The target is a MarR family transcriptional regulator from Mycetocola reblochoni.

Target sequence: MAATDGEIARALQRLVVETQRHVAHLAGAHGMHPTDLSAIGAILEGSTDGGPLTPGELSRRLELSAPATSAVINRLVGNSHVERHRNDDDRRSTTLQATETATAVGGALFAPLARGIAGTLDGLDDDERAVILRFLDDSIAAVARIDAELDGGGTG

Starting binder sequence: DDDDDDDEKEAMARFLAHLAKALRIAAEIAESGDDGEEENKLSFLFFVSLQDARRAFRRALRRARRQ

Modelled complex:
Amino acid sequence: MAATDGEIARALQRLVVETQRHVAHLAGAHGMHPTDLSAIGAILEGSTDGGPLTPGELSRRLELSAPATSAVINRLVGNSHVERHRNDDDRRSTTLQATETATAVGGALFAPLARGIAGTLDGLDDDERAVILRFLDDSIAAVARIDAELDGGGTG
Amino acid sequence: DDDDDDDEKEAMARFLAHLAKALRIAAEIAESGDDGEEENKLSFLFFVSLQDARRAFRRALRRARRQ
Repeated sequence: MAATDGEIARALQRLVVETQRHVAHLAGAHGMHPTDLSAIGAILEGSTDGGPLTPGELSRRLELSAPATSAVINRLVGNSHVERHRNDDDRRSTTLQATETATAVGGALFAPLARGIAGTLDGLDDDERAVILRFLDDSIAAVARIDAELDGGGTG
Repeated sequence: DDDDDDDEKEAMARFLAHLAKALRIAAEIAESGDDGEEENKLSFLFFVSLQDARRAFRRALRRARRQ
């Protein structure tokens, strides 16, 4: 029996739901809030230009007001997960950096799940792995094309 | 008639891309023999990509329900 597009989509949906449920359970057991984890993740990801994230950029990424964003930053600084760094060349700018304490959370909470999922590949042969890789890469590329078309539409 | 179908395809594509990125990061973590700071960062970025996939999926689901 060949798998249908609908069956594949539902399987991917279930994967996302189950991994998020697993992560939420572990994070709760460690006293972490989802907003705090999202903030640390955004800070680690950094600015689109490759530089460190500012509070304004964090506010936009989390879709939080400036006061709510300040509260998140203050909490994360208070528990040593985030540091503020003042730019000496521009004394009005502040950037955010995640500490090793914060990244250790990622290793504890997320690495075992990542390894478990990747381990399912051990039972696949090279041809099966190649098909999966093509699907993943093509999916990523498809979104990049959509984003390019949306950006280009603004110049017409 | 046609517009809703294109919006649903775009939302699904964004979901798949974020999920695909998460799965590629998971493979990179599994190939690493080093449990150091880089793996810790990758593990957090794996989480970020899963969160992005979840958000994109929720957007796709809301669009499907409106139809």

Every structure and every effect on binding described here comes from computational prediction, not from measurement.

## Candidate 1: positions 21 and 40

Upon substitution of the binder's Lys21 to Met and Asn40 to Trp, the complex is predicted to form far less readily. In the starting design, Lys21 on helix 1 grazes the target's Ile140, while Asn40 on helix 2 rests against the target's Thr103. The candidate has no reliable pose, so its contacts cannot be read. An indole ring may be too large for the space beside Thr103, although Met21 could share the blame.

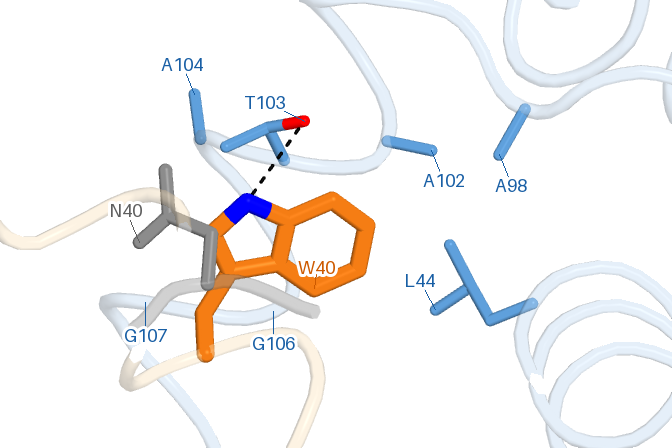
Asn40 to Trp near the target's Thr103 and Ala104, with the old side chain in gray, the new one in orange and target residues in blue. Only one of the repeated predictions is pictured each time, with dashes for its possible hydrogen bonds; only those that persist from model to model count as bonds in the text.

## Candidate 2: positions 13 and 24

When Ala13 to Trp and Arg24 to Gln are modeled, the complex is strongly destabilized, and no dependable arrangement emerges. Both positions lie on helix 1, where Ala13 sits at the edge of contact with the target's Ser139, Val143 and Ile146, and Arg24 forms a salt bridge with its Asp137. Glutamine gives up that charge pairing, but the jump from a methyl group to tryptophan so close to a target helix seems the likelier obstacle.

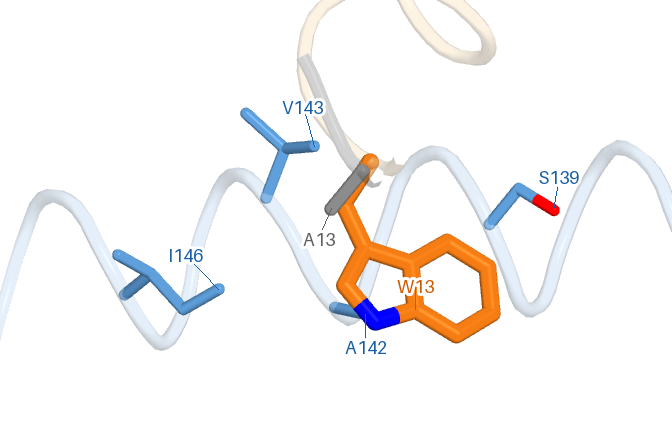
Ala13 to Trp beside the target's Ser139, Val143 and Ile146.

## Candidate 3: positions 19 and 37

With Leu19 to Gln and Glu37 to Asn, predicted binding goes down sharply. Leu19, on helix 1, lies against the target's Leu12, Leu15 and Val16, of which glutamine retains only Val16. On helix 2, Asn37 escapes the like-charge approach to the target's Glu100 but loses the hydrogen bond to its Thr103. Placing a polar amide in an aliphatic patch probably costs more than several new contacts elsewhere can repay.

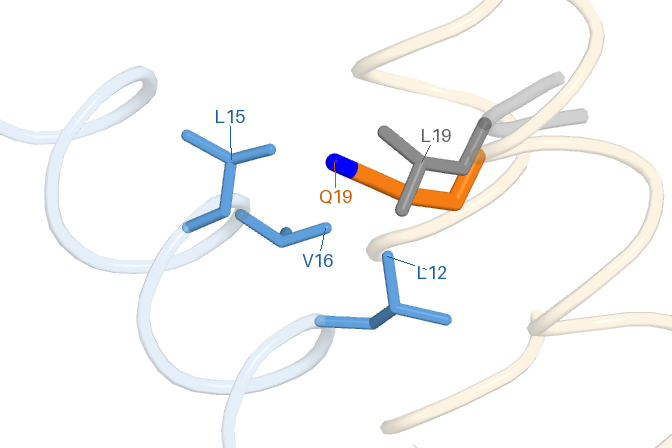
Leu19 to Gln with the target's Leu12, Leu15 and Val16.

## Candidate 4: positions 29 and 46

After Ile29 to Leu and Phe46 to Trp, the binder is expected to bind much more loosely. Leu29, on helix 1, only brushes the target's Arg115, against which isoleucine packs. Trp46, on helix 2, keeps the phenylalanine's contacts with the target's Leu113 and Ala114 and also reaches Thr19, Phe110 and Ile117. These added contacts do not explain the decline, and they show that touching more of the target need not mean fitting it better.

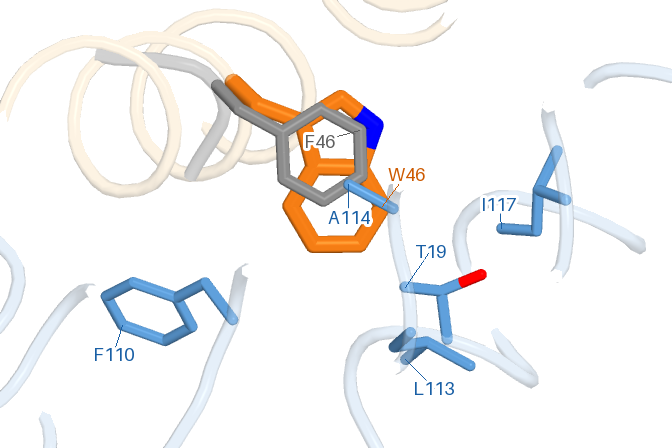
Phe46 to Trp among the target's Thr19, Phe110, Leu113, Ala114 and Ile117.

## Candidate 5: positions 17 and 41

In silico, Ala17 to Leu with Lys41 to Gly should greatly lower affinity for the target. The model cannot place this candidate with confidence. Ala17 fits against the target's Ile140 and Val143, where a leucine may hold the helices apart. Lys41 only skims the target's Leu44 and Thr103, but a flexible glycine in its place could weaken helix 2.

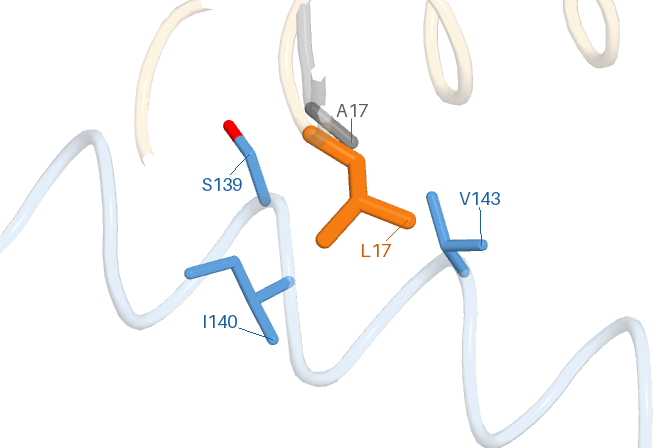
Ala17 to Leu facing the target's Ser139, Ile140 and Val143.

## Candidate 6: positions 16 and 54

Introducing Leu16 to His and Arg54 to Ile into the binder lowers its predicted affinity. On helix 1, the packing of Leu16 against the target's Leu12 gives way to glancing histidine contacts with Leu12 and Ser139. On helix 2, Ile54 keeps the arginine's contact with the target's Gln20 and adds Val16. The flat, polar imidazole may suit its site poorly, though the two effects cannot be separated.

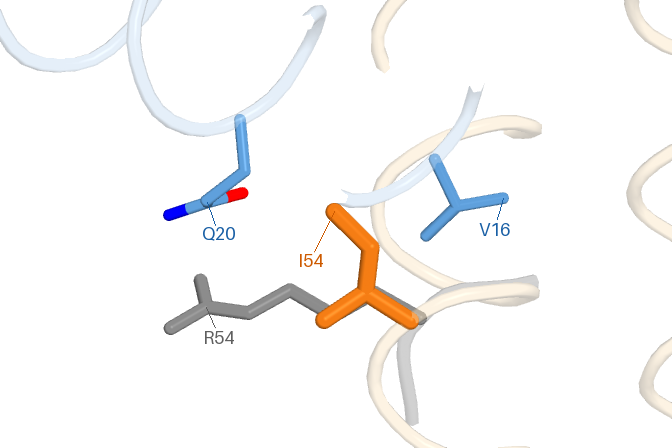
Arg54 to Ile next to the target's Val16 and Gln20.

## Candidate 7: positions 16 and 54

Upon substitution of Leu16 to Thr and Arg54 to Asn, the complex is predicted to form more readily. Thr16 packs against the target's Phe135 instead of Leu12, and Asn54 stays against its Gln20. The binder's Leu23 also gains contact with the target's Leu15, and its Leu50 with Thr19. Shorter side chains may let the helices settle more comfortably. Both substitutions are carried forward, and this candidate becomes the current lead.

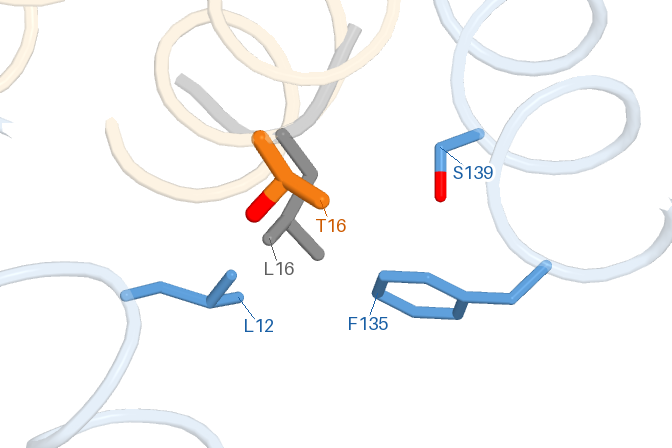
Leu16 to Thr among the target's Leu12, Phe135 and Ser139.

## Candidate 8: positions 14 and 39

When Arg14 to Gln and Glu39 to Lys are modeled, the complex is markedly destabilized relative to the current lead. Arg14, on helix 1, lies along the target's Val143 and pairs with Asp147, whereas glutamine scarcely reaches either. Glu39, on helix 2, forms a salt bridge with the target's Arg115, and lysine turns that attraction into a meeting of positive charges. Lost charge complementarity is the probable cause.

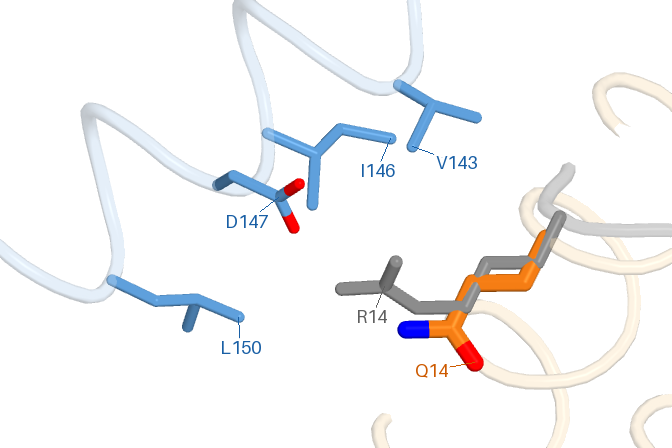
Arg14 to Gln near the target's Val143 and Asp147.

## Candidate 9: positions 20 and 43

With Ala20 to Ile and Ser43 to Val, computed binding goes down steeply, and the pose becomes uncertain. In the current lead, Ala20 on helix 1 nestles against the target's Leu136 and Ile140, and Ser43 on helix 2 against its Phe110 and Ala111. Both replacements are larger and branch next to the backbone. Although they match the hydrophobic surroundings, one or both probably lack room.

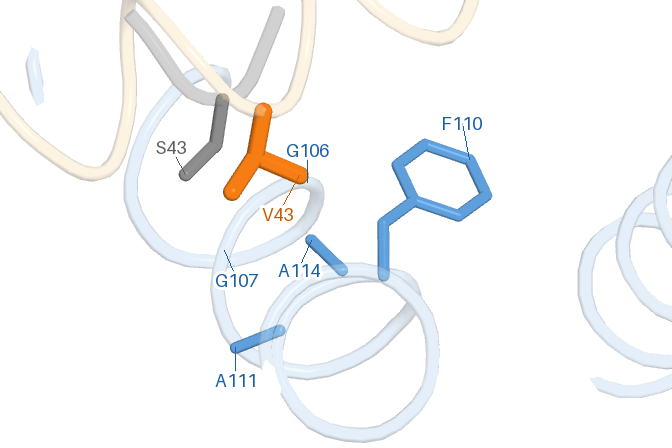
Ser43 to Val beside the target's Gly107, Phe110 and Ala111.

## Candidate 10: positions 24 and 48

After Arg24 to Gln and Val48 to Leu, the binder likely binds about as before, according to the model. Gln24 loses the target's Leu133, keeps Leu136 and replaces the salt bridge to Asp137 with a hydrogen bond. Leu48, on helix 2, extends from the target's Gly41 to its Ser38, Glu45 and Arg61. Gains may offset losses, and neither substitution is kept. That Gln24 is tolerated here points to Trp13 as the main difficulty in candidate 2.

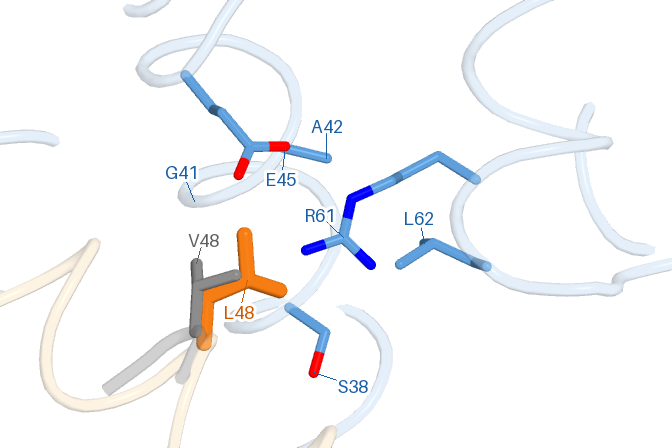
Val48 to Leu with the target's Ser38, Gly41, Glu45 and Arg61.

## Candidate 11: positions 17 and 43

In silico, Ala17 to Ile with Ser43 to Glu should lower affinity substantially. No trustworthy pose is found. Isoleucine adds bulk where Ala17 meets the target's Val143, and glutamate brings both length and charge to the nonpolar Phe110 and Ala111 facing Ser43. Together with candidates 5 and 9, this suggests that these sites need small residues, though neither is varied alone.

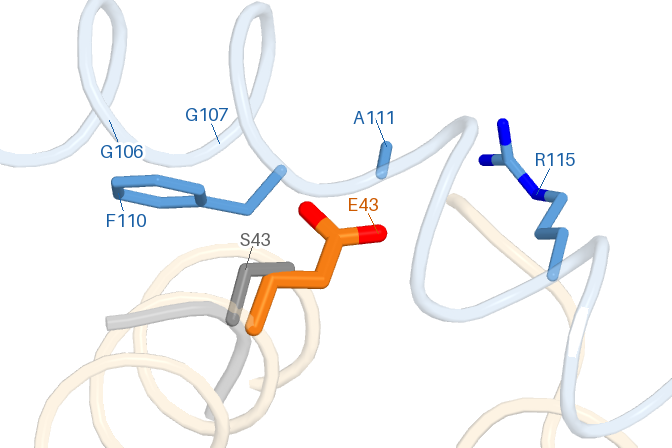
Ser43 to Glu near the target's Phe110, Ala111 and Arg115.

## Candidate 12: positions 29 and 61

Introducing Ile29 to Val and Leu61 to Arg into the binder raises its predicted affinity. In the current lead, Ile29 only grazes the target's Ala114 and Arg115, whereas the shorter valine sits against Ala111 and Ala114. Binder position 61, on helix 2, has no lasting target contact with either side chain. A closer fit of valine to the alanines is a plausible explanation, but Arg61 may help indirectly. Both substitutions enter the current lead.

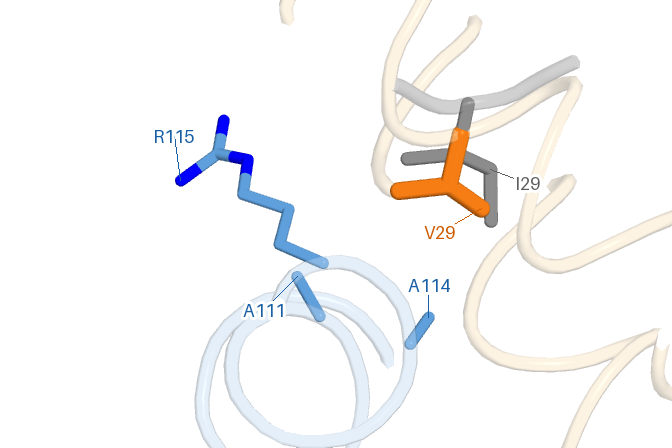
Ile29 to Val beside the target's Ala111, Ala114 and Arg115.

## Candidate 13: positions 44 and 47

Upon substitution of Phe44 to Tyr and Phe47 to Asn, the complex is predicted to form less readily. Both rings project from helix 2 into a largely hydrophobic region around the target's Leu37 and Phe110. Tyr44 preserves most of its packing and hydrogen bonds to the backbone of the target's Ala102, but loses Leu37. Asn47 retains Phe110 while giving up Val23 and Leu37. The new hydrogen bond apparently cannot make up for the lost nonpolar contact.

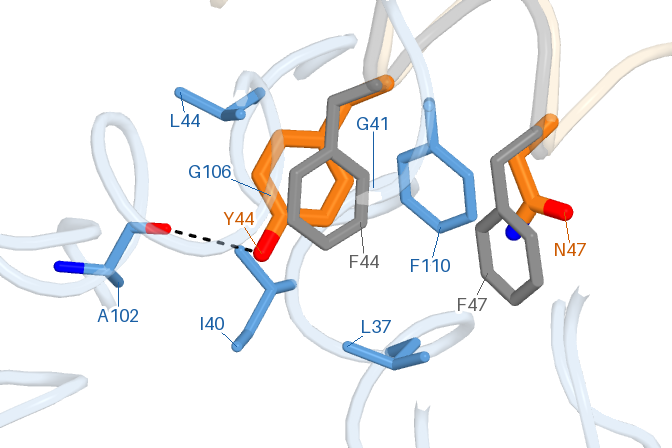
Phe44 to Tyr and Phe47 to Asn among the target's Leu37, Ile40, Leu44, Ala102 and Phe110.

## Candidate 14: positions 23 and 46

When Leu23 to Lys and Phe46 to Ile are modeled, the complex is severely destabilized and lacks a well-defined pose. In the current lead, Leu23 on helix 1 contacts the target's Leu15 and Leu136, and Phe46 covers its Leu113, Ala114 and Ile117. Burying a lysine between leucines would be costly, and isoleucine may not reproduce the shape of the phenyl ring.

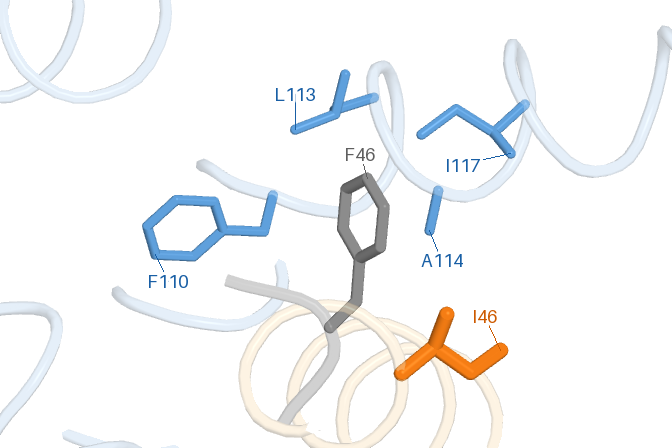
Phe46 to Ile with the target's Phe110, Leu113, Ala114 and Ile117.

## Candidate 15: positions 51 and 54

With Gln51 to Asp and Asn54 to Tyr, predicted binding stays roughly level. On helix 2, the hydrogen bond from Gln51 to the target's Gln20 is exchanged for one from Asp51 to its Ser38. Tyr54 leans on Gln20 just as asparagine does. This polar region seems to accept alternative partners, and the current lead is unchanged.

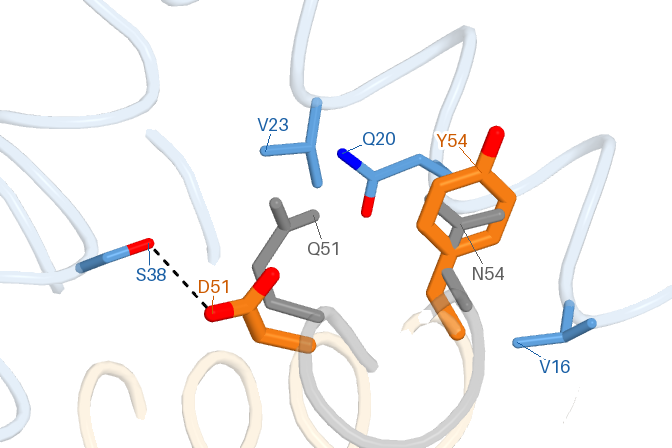
Gln51 to Asp and Asn54 to Tyr near the target's Gln20 and Ser38.

## Candidate 16: positions 15 and 57

After Phe15 to Met and Phe57 to Leu, the binder is expected to bind more tightly. Met15 on helix 1 keeps the target's Leu12, Gln13 and Val16 as neighbors, and Leu57 on helix 2 keeps Gln13 and Val16. In addition, the binder's Met12 now reaches the target's Gln13, and its Leu19 and Ala53 reach Val16. Replacing rigid rings with slimmer aliphatic chains may allow closer packing around this target helix. The pair is carried into the current lead.

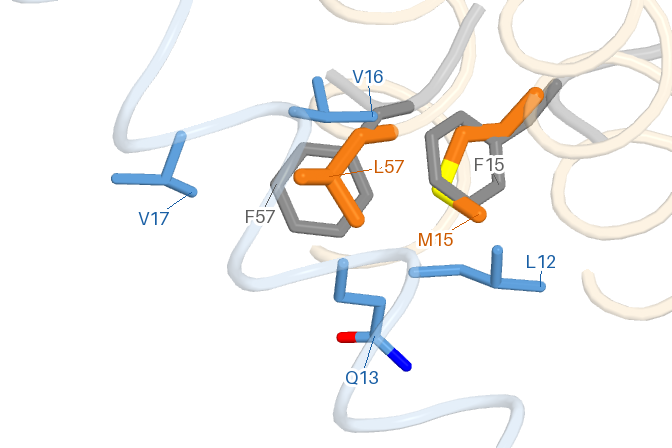
Phe15 to Met and Phe57 to Leu around the target's Leu12, Gln13 and Val16.

## Candidate 17: positions 16 and 41

In silico, Thr16 to Ser with Lys41 to Gln should not appreciably alter affinity. Without threonine's methyl group, Ser16 no longer packs against the target's Leu12 and Phe135, and only brushes Leu12 and Ser139. Gln41 settles against the target's Thr103, where lysine merely skims Leu44. The effects may cancel or both be small, and the current lead stands.

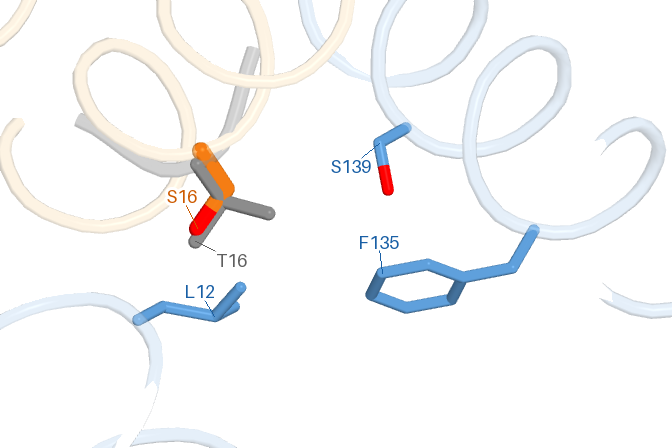
Thr16 to Ser among the target's Leu12, Phe135 and Ser139.

## Candidate 18: positions 47 and 52

Introducing Phe47 to Pro and Asp52 to Lys into the binder greatly lowers its predicted affinity, leaving no credible pose. Lysine could in principle relieve the repulsion between Asp52 and the target's Glu45. Proline, however, removes a ring that rests on the target's Val23, Leu37, Ser38 and Phe110, and it lacks the backbone NH needed for a regular helix. Disruption of helix 2 is the likelier cause.

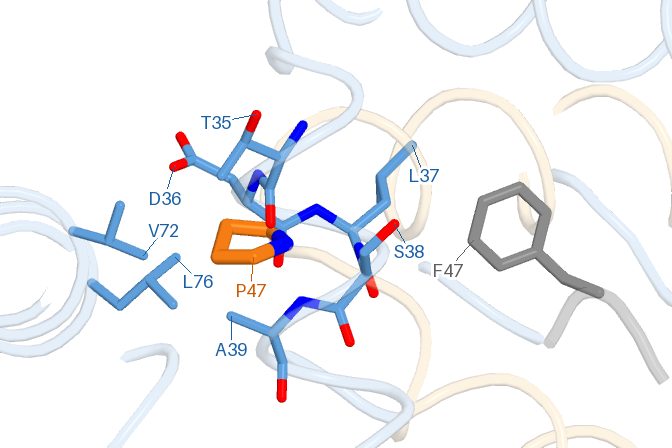
Phe47 to Pro near the target's Leu37 and Ser38, with the variant laid onto the earlier design's pose.

## The best design and what the predictions favor

Candidate 16 is the best design overall, with a confidently modeled interface and far better predicted binding than the start. It carries Phe15 to Met, Leu16 to Thr, Ile29 to Val, Arg54 to Asn, Phe57 to Leu and Leu61 to Arg.

Final binder sequence: DDDDDDDEKEAMARMTAHLAKALRIAAEVAESGDDGEEENKLSFLFFVSLQDANRALRRARRRARRQ

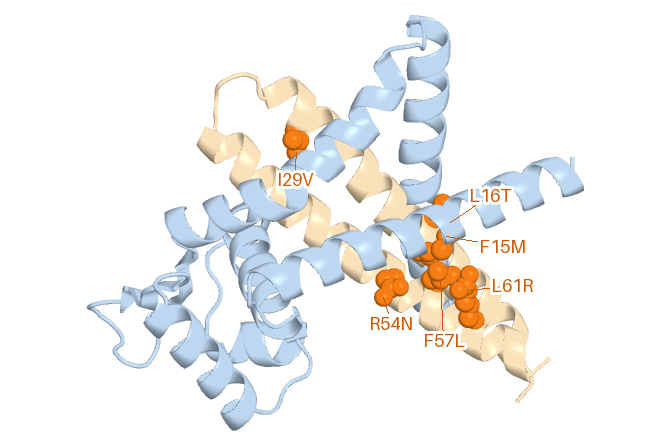
The final complex, with the target in pale blue, the binder in pale orange and side chains that differ from the start as orange spheres.

Because the substitutions come in pairs, preferences at single positions are inferences. The predictions favor a hydrophobic center, with binder Phe44, Phe46 and Phe47 against the target surface that includes Leu37, Ile40, Phe110 and Leu113, and binder Leu19 and Leu23 against the target's Leu12, Leu15 and Leu136. Around the target's Gln13 and Val16, they favor aliphatic Met15 and Leu57 over a pair of aromatic rings.

Where helices approach closely, they favor small binder residues: alanine at 13, 17 and 20, serine at 43, threonine or serine at 16, and valine at 29. At the margins, they favor keeping binder Arg14 opposite the target's Asp147 and binder Glu39 opposite its Arg115, while binder positions 24, 48, 51 and 54 appear more adaptable. They disfavor extra bulk at the close approaches, polar or charged groups in the hydrophobic center, a positive charge facing Arg115, and proline or glycine within helix 2.